Scientist: What surface does the binder cover on this target, a LuxR-family regulatory protein from Kosakonia?

Colleague: A largely helical face, where aliphatic and aromatic side chains lie among charged ones. The structures and binding effects we discuss all come from calculation, not experiment.

Scientist: The target sequence, possibly just one domain of the protein, is MLKNINVIIKNYNCKYFEAGIHTLIDTIYNKFKLQSEYIDRVHGFNVIFTQGHFNPFRIRNKNVIIMPVTVDIQTVELLFRNLREGSPIDLKEVSLSNCERKILVLFILGKKDNEISSTLSINIKTVSSHKANIKNKISANTRIDLFYAFNEYFDH

The starting design, a 70-residue minibinder, is MSSFDFSLKDLGGDSPEDRERIVKALIRLLEEIFKRKNKHIDKETREQYREELQKRAKRMLKKMIKFLEQ

Predicted starting complex, target first:
């Protein structure tokens, strides 16, 4: 039996969405009928759906994929087909440097750029640049969108 | 970037008082999120959930510290 993909829905209590995702996964897996060689190629992944507006991404060097619940169905279908077939995942791999991690947490806590600059003893332009880079990695614009996207990153 | 470890100092201090300030900031974040999901939250309801929000904020702080220590 394939046991390589876990679907986790966070901060979104909608049984119809959850049922819809599971139905889609079952359809994709039944439609392509697995061969023994495909079973050996499938990797365990945690696919996490959460609230917020951001582009889906994979945590670098981990089998964790984070998607907003507003993601289009075609993106979800392509992801699960690629995971099933062991094909490359067409999602941006995201990693944060230690400095970026500090800036992200302080920004989520509501600190302004000058407060972050003072707290970390770094140039304010460097804070602004790193903050923009973090937002651009997943196309997130707000503190709350970054929180939703990276809250699961905090655990992994 | 010589240190791989993160202390509460990078969040504005590491004393018991600084920890409490960070927890209060997390409570405000959780309240903002809750308001976006629920457009009507009266003052009495917010007071009834205060202990639960504090517990969630403390768990979130532990997660953030662990994330920064990676």
């Amino acid at each position: 039996m394939l046991k390589n993909i876990n679907v986790i829905i966070k901060n979104y209590n909608c049984k119809y969405f959850e049922a819809g995702i599971h139905t889609l996964i079952d359809t994709i897996y039944n439609k392509f009928k697995l061969q023994s060689e495909y079973i050996d190629r499938v990797h365990g992944f945690n696919v996490i759906f959460t609230q917020g507006h951001f582009n889906p991404f994979r945590i670098r060097n981990k089998n964790v994929i984070i998607m907003p619940v507003t993601v289009d169905i075609q993106t979800v279908e392509l992801l699960f087909r690629n995971l099933r077939e062991g094909s490359p995942i067409d999602l941006k791999e995201v990693s944060l440097s230690n400095c970026e991690r500090k800036i992200l947490v302080l920004f989520i806590l509501g600190k302004k750029d000058n407060e972050i600059s003072s707290t970390l003893s770094i140039n304010i332009k460097t804070v602004s640049s790193h903050k923009a880079n973090i937002k651009n990695k997943i196309s997130a614009n707000t503190r709350i969108d970054l929180f939703y996207a990276f809250n699961e990153y905090f655990d992994h | 970037m010589s240190s791989f470890d993160f202390s509460l100092k990078d969040l504005g201090g590491d004393s018991p008082e600084d920890r409490e300030r960070i927890v209060k900031a997390l409570i405000r974040l959780l309240e903002e999120i809750f308001k976006r999901k629920n457009k009507h939250i009266d003052k009495e309801t917010r007071e009834q959930y205060r202990e639960e929000l504090q517990k969630r904020a403390k768990r979130m702080l532990k997660k953030m510290i662990k994330f920064l220590e990676q």

Each mutant is compared with the best design so far, the template. What does M60I do?

Colleague: Predicted affinity is much higher, and this becomes the template. In the binder's third helix, Ile60 packs against target Phe147 as methionine did, while binder Met64 gains contact with target Ile108. The stiffer, branched side chain may settle this hydrophobic region, though the contacts hardly explain so large a gain.

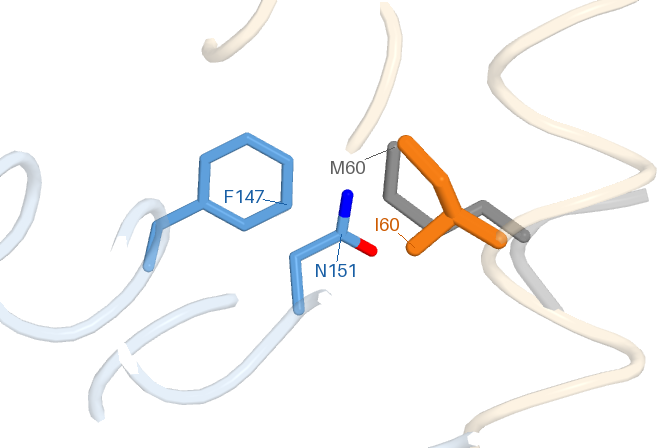
M60I beside target Phe147 and Asn151, with the old side chain gray, the new one orange and target residues blue. Each close-up shows one of several predicted models, with close polar atoms joined by dashes; the text goes by what most predictions agree on, which may be fewer bonds.

Scientist: What about L11R, L30Y and Q70N together?

Colleague: The calculation strongly disfavors them and finds no reliable binding arrangement. In the template, binder Leu11 lies against target Val105 and Leu106, Leu30 meets Phe147, and Gln70 grazes Asn98 and Arg101. Charge or extra bulk at those greasy contacts could be responsible, but the effects can't be separated.

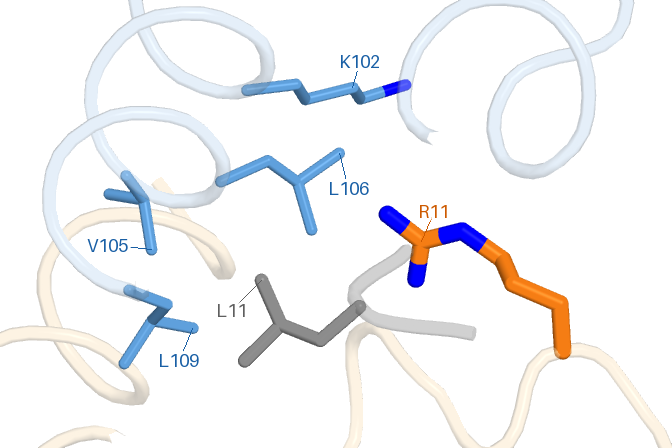
L11R, laid onto the template's pose, near target Lys102, Val105, Leu106 and Leu109.

Scientist: And K9E, L11I, I27V and L29F?

Colleague: That mutant is predicted to bind more weakly. Binder positions 9 and 27 make no lasting target contact, and Ile11 only brushes target Val105 and Leu109. Phe29, in the binder's second helix, reaches beyond target Phe147 to Ile108, Arg143 and Ile144, but binder Glu32 loses Ile144 and Ile33 loses Tyr148. The ring may crowd its neighbors.

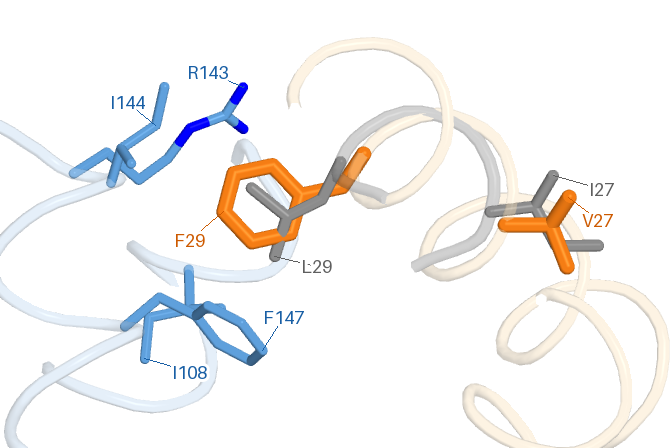
L29F and I27V, with target Ile108, Arg143, Ile144 and Phe147.

Scientist: How do F6V, K37E and K39P fare?

Colleague: They are favored by the calculation, and all three enter the template. Binder Lys37 only skimmed target Asn11 and Tyr148, whereas Glu37 hydrogen-bonds to Tyr148, whose hydroxyl is a natural partner for a carboxylate. Binder Leu11 also gains target Leu109, while Leu30 loses Phe147. The hydrogen bond is a plausible cause, but Val6 and the loop residue Pro39 could contribute without steadily touching the target.

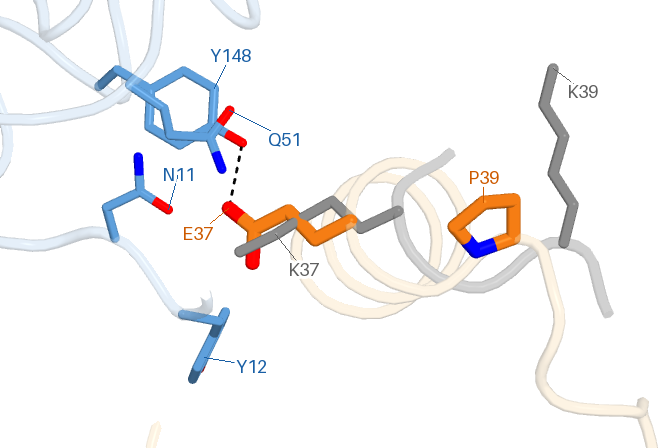
K37E and K39P, with target Asn11, Tyr12, Gln51 and Tyr148.

Scientist: What happens with L29Q?

Colleague: Predicted affinity is far lower. Binder Leu29 packed against target Phe147, while glutamine merely grazes Ile108 and Arg143. Binder Leu30 regains Phe147, but the Leu11 contact with target Leu109 and the Glu37 bond to Tyr148 disappear. As this is a lone mutation, it suggests that a polar amide is a poor substitute for leucine against that ring.

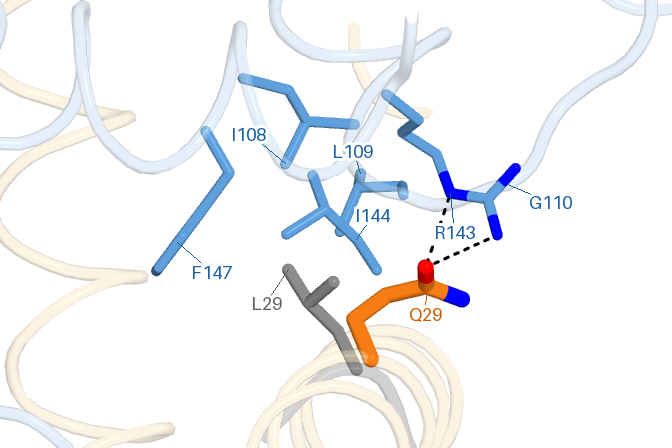
L29Q among target Ile108, Leu109, Arg143, Ile144 and Phe147.

Scientist: Take R36Y, E37L, K63R and F67D.

Colleague: This mutant is expected to bind much more weakly, with no dependable pose. In the template, binder Arg36 rests on target Ile144, Glu37 bonds to Tyr148, and Lys63 forms a salt bridge with Asp155. Binder Phe67 nestles among target Arg101, Leu104, Val105, Tyr153 and Phe154. A small, charged aspartate seems ill suited there, although any of the mutations may share the blame.

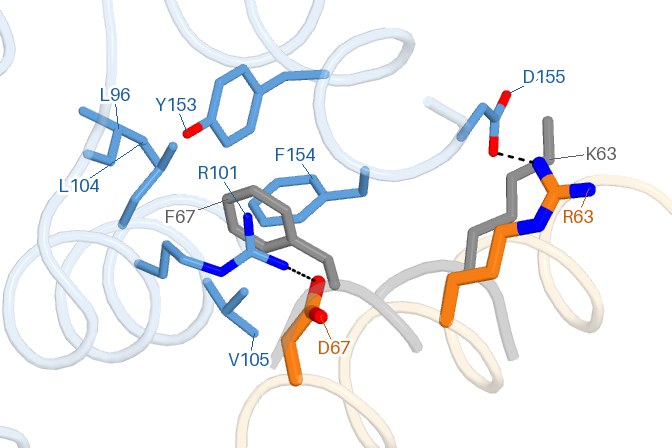
F67D and K63R, with target Arg101, Leu104, Val105, Tyr153, Phe154 and Asp155.

Scientist: What does S3A do?

Colleague: Predicted affinity is about the same, so the template stays. Neither side chain holds a target contact from this spot at the start of the binder's first helix. Binder Leu11 loses target Leu109 and Arg36 loses Ile144, so those contacts may be marginal.

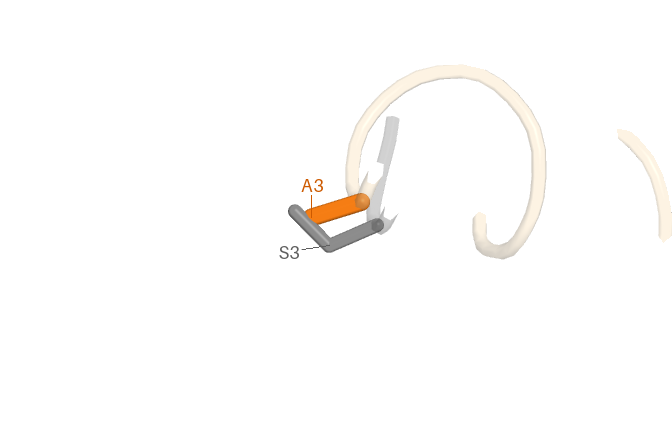
S3A, with no target residue close enough to draw.

Scientist: And L11I, K24M and R56E?

Colleague: The calculation has no real preference, and they aren't kept. Binder Ile11 retains target Leu106 but gives up Val105 and Leu109, while positions 24 and 56 stay off the interface. Elsewhere, binder Tyr49 hydrogen-bonds to target Lys15, Lys63 reaches Phe154, and Phe67 reaches Leu96. Gains and losses may cancel.

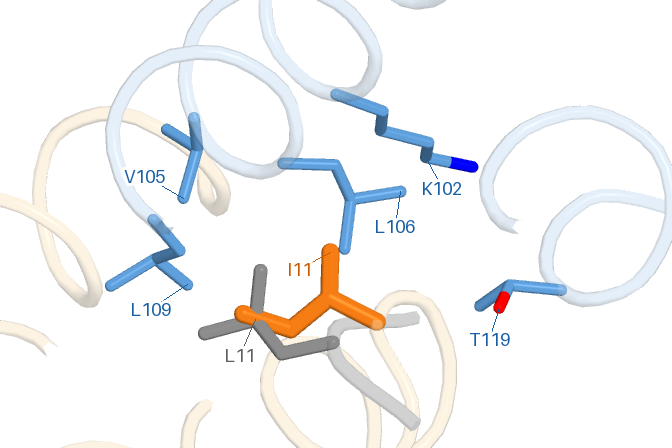
L11I near target Val105, Leu106 and Leu109.

Scientist: How about F4D?

Colleague: It leaves predicted binding essentially unchanged, and the template stands. Replacing a ring with a charge is chemically drastic, but binder position 4 has no steady target partner either way.

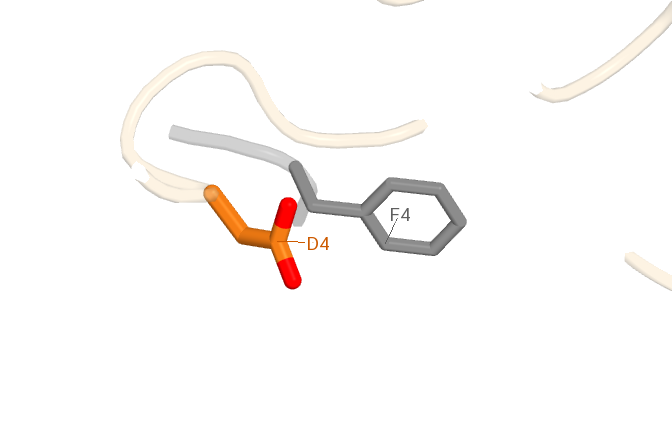
F4D, with no target residue within drawing range.

Scientist: What comes of L29Y, M64I and L68K?

Colleague: They are heavily disfavored by the calculation, leaving no trustworthy pose. Each alters a packing residue: binder Leu29 against target Phe147, Met64 against Val105, Ile108 and Phe154, and Leu68 against Arg101, Lys102 and Val105. Lys68 would bring positive charge beside two positive target residues, which is one possible cause.

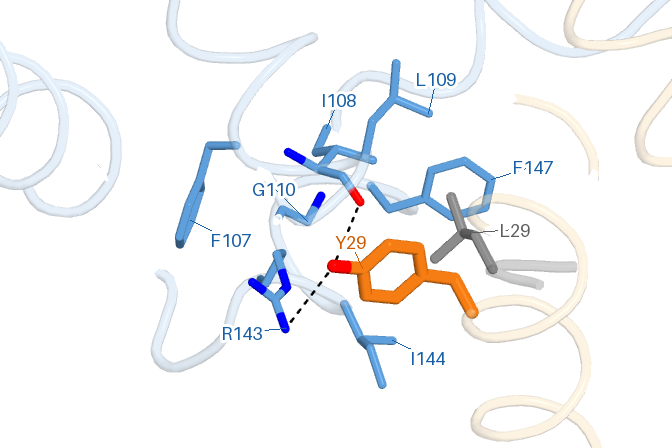
L29Y near target Ile108, Arg143, Ile144 and Phe147.

Scientist: Suppose we combine L11I, R36Y and M64L.

Colleague: Predicted affinity is much lower. Binder Ile11 keeps only target Leu106, Tyr36 trades Ile144 for Gln51 and Tyr148, and Leu64 holds Val105 and Phe154 but misses Ile108. Binder Ala25 gains target Leu109. Since L11I appeared in a neutral mutant, suspicion leans toward the other two. Methionine's long, flexible chain may reach where leucine cannot.

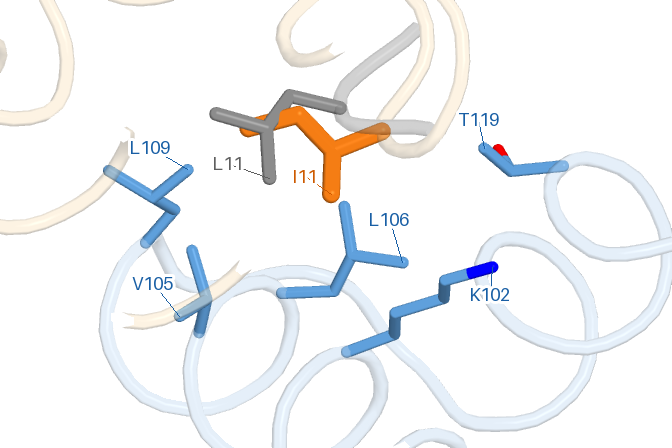
L11I with target Lys102, Val105, Leu106 and Leu109.

Scientist: What about K24M by itself?

Colleague: The mutant is predicted to bind about as tightly as the template, which remains in place. Position 24, in the binder's second helix, engages the target with neither side chain, so the lost charge presumably matters little.

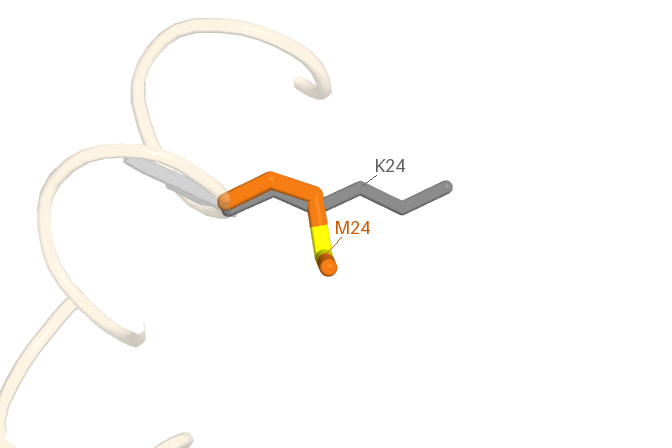
K24M, with no target residue near enough to show.

Scientist: And L29K, L68M and Q70R?

Colleague: The calculation disfavors them sharply and cannot place the binder with confidence. Binder Leu29 had packed against target Phe147, Leu68 against Arg101, Lys102 and Val105, and Gln70 had hydrogen-bonded to Arg101. Lys29 puts charge at a hydrophobic contact, and Arg70 could repel target Arg101. The milder L68M can't be judged in that company.

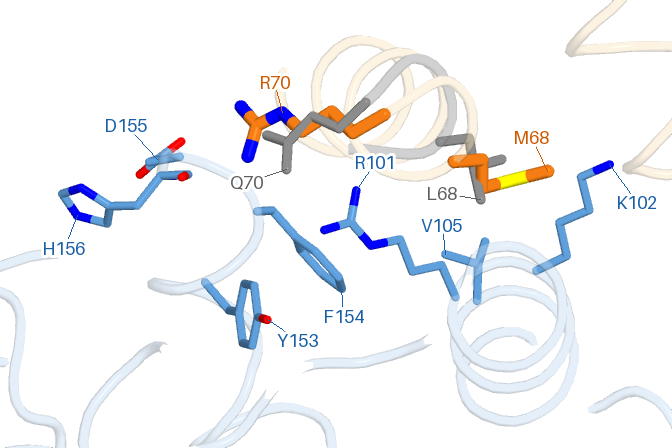
L68M and Q70R, with target Arg101, Lys102, Val105, Tyr153 and Phe154.

Scientist: How do A25G, M64K and F67Y turn out?

Colleague: Far weaker binding is predicted, and no credible pose emerges. Binder Ala25 only brushed target Leu109, but glycine may loosen its helix. Binder Met64 and Phe67 shared target Val105 and Phe154, and adding a charge and a hydroxyl to that cluster could be costly. No single cause is isolated.

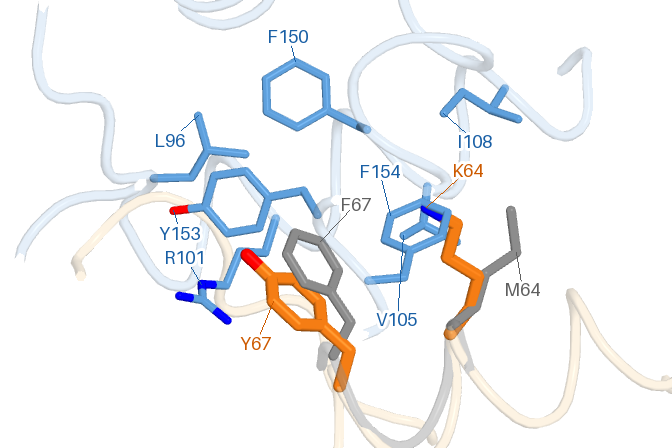
F67Y and M64K, laid onto the template's pose, near target Arg101, Val105, Ile108, Tyr153 and Phe154.

Scientist: What of I22Q, L29F and I33V?

Colleague: Predicted affinity drops a long way. Binder Gln22 scarcely reaches target Leu109, where isoleucine packed, and the shorter Val33 keeps Ile144 and Tyr148 but loses Phe147. Binder Leu11 loses target Leu106, while Leu30 gains Phe147. Binder Phe29 again spreads over target Ile108, Arg143, Ile144 and Phe147, so a wider reach need not mean a better fit.

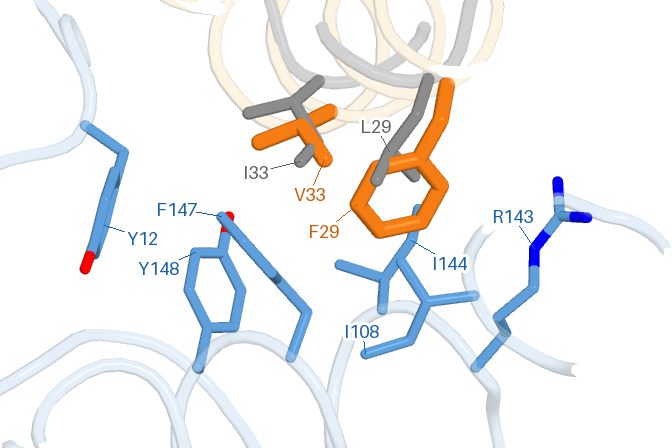
L29F and I33V, with target Ile108, Arg143, Ile144, Phe147 and Tyr148.

Scientist: Now S7T, L11I, R50F and R56E?

Colleague: This mutant is predicted to bind more tightly and becomes the template. Binder Ile11 keeps just target Leu106, and positions 7, 50 and 56 have no lasting target contact. Binder Lys63, however, gains a hydrogen bond to target Asn151 and packing with Phe154. L11I and R56E were neutral alongside K24M, which hints at an indirect role for S7T or R50F, but the contacts don't settle it.

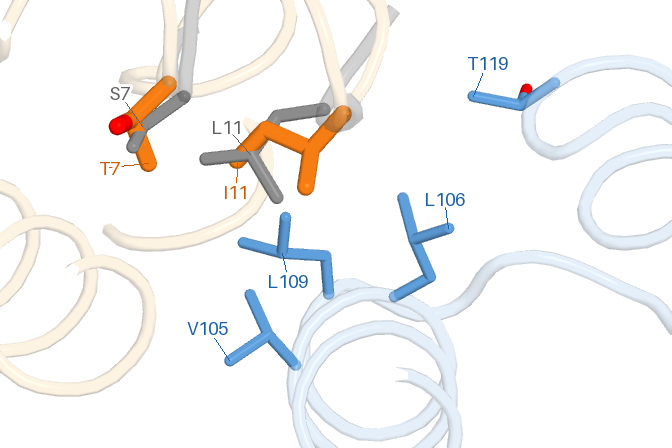
L11I and S7T, with target Val105, Leu106, Leu109 and Thr119.

Scientist: And S3A, G12L and L29Q?

Colleague: They are strongly disfavored by the calculation, and the binder shifts position. Binder Gln29 exchanges packing on target Phe147 for a hydrogen bond to Arg143, and the loop residue Leu12 grazes Val105 and Leu109 instead of Thr119. Binder Ala3, Val6 and Ile11 gain target Lys102, and Val6 meets Leu120, but Asp10 loses its salt bridge to Lys102 and Lys63 its bond to Asn151. Given its effect alone, L29Q is the likeliest cause.

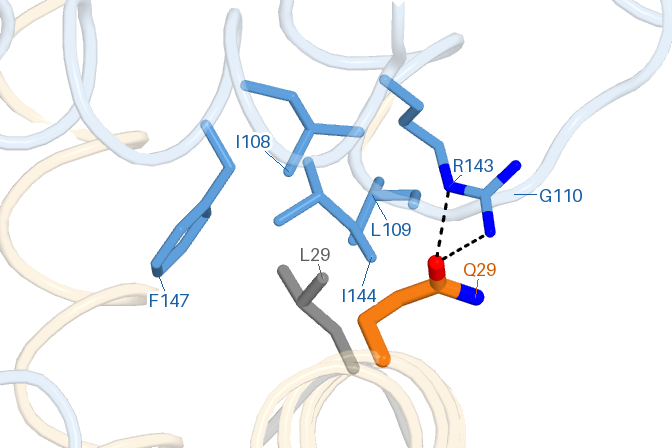
L29Q beside target Ile108, Arg143, Ile144 and Phe147.

Scientist: Which design is best overall?

Colleague: The one carrying F6V, S7T, L11I, K37E, K39P, R50F, R56E and M60I. Its modelled interface is confident, and its predicted affinity is far higher than at the start. Its sequence is MSSFDVTLKDIGGDSPEDRERIVKALIRLLEEIFKRENPHIDKETREQYFEELQKEAKRILKKMIKFLEQ

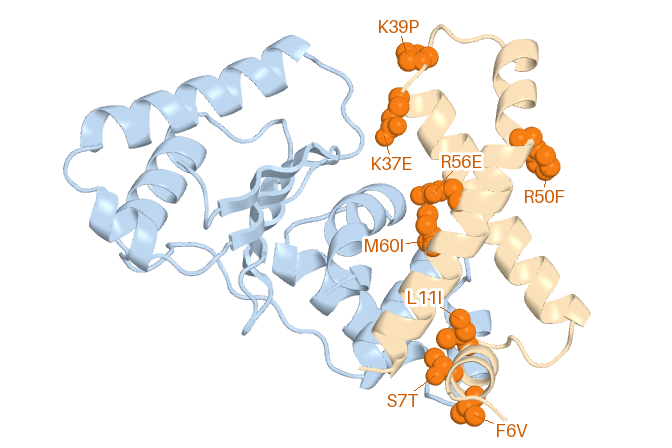
The final complex, with the target pale blue, the binder pale orange and side chains that differ from the start as orange spheres.

Scientist: So what does this target want from a binder?

Colleague: The predictions favor close hydrophobic packing. Around target Phe147, that means binder Leu29 and Ile60, the positions best supported by single mutations, along with Ile33. Binder Met64, Phe67 and Leu68 cover the patch around target Val105 and Phe154, while Ile22, Ala25 and Leu26 meet Leu109. Leucine or isoleucine at binder position 11 serves against target Leu106.

Around that core, the favored design pairs binder Asp10 with target Lys102, Glu32 with Arg143, Glu37 with Tyr148, Lys63 with Asn151 and Asp155, and Gln70 with Arg101. Binder positions 3, 4 and 24 tolerate the changes tried.

The predictions argue against glutamine at binder position 29. On the weaker evidence of combined mutations, they also discourage rings or charge there, replacing Met64 or Phe67, and positive charge at 11, 68 or 70.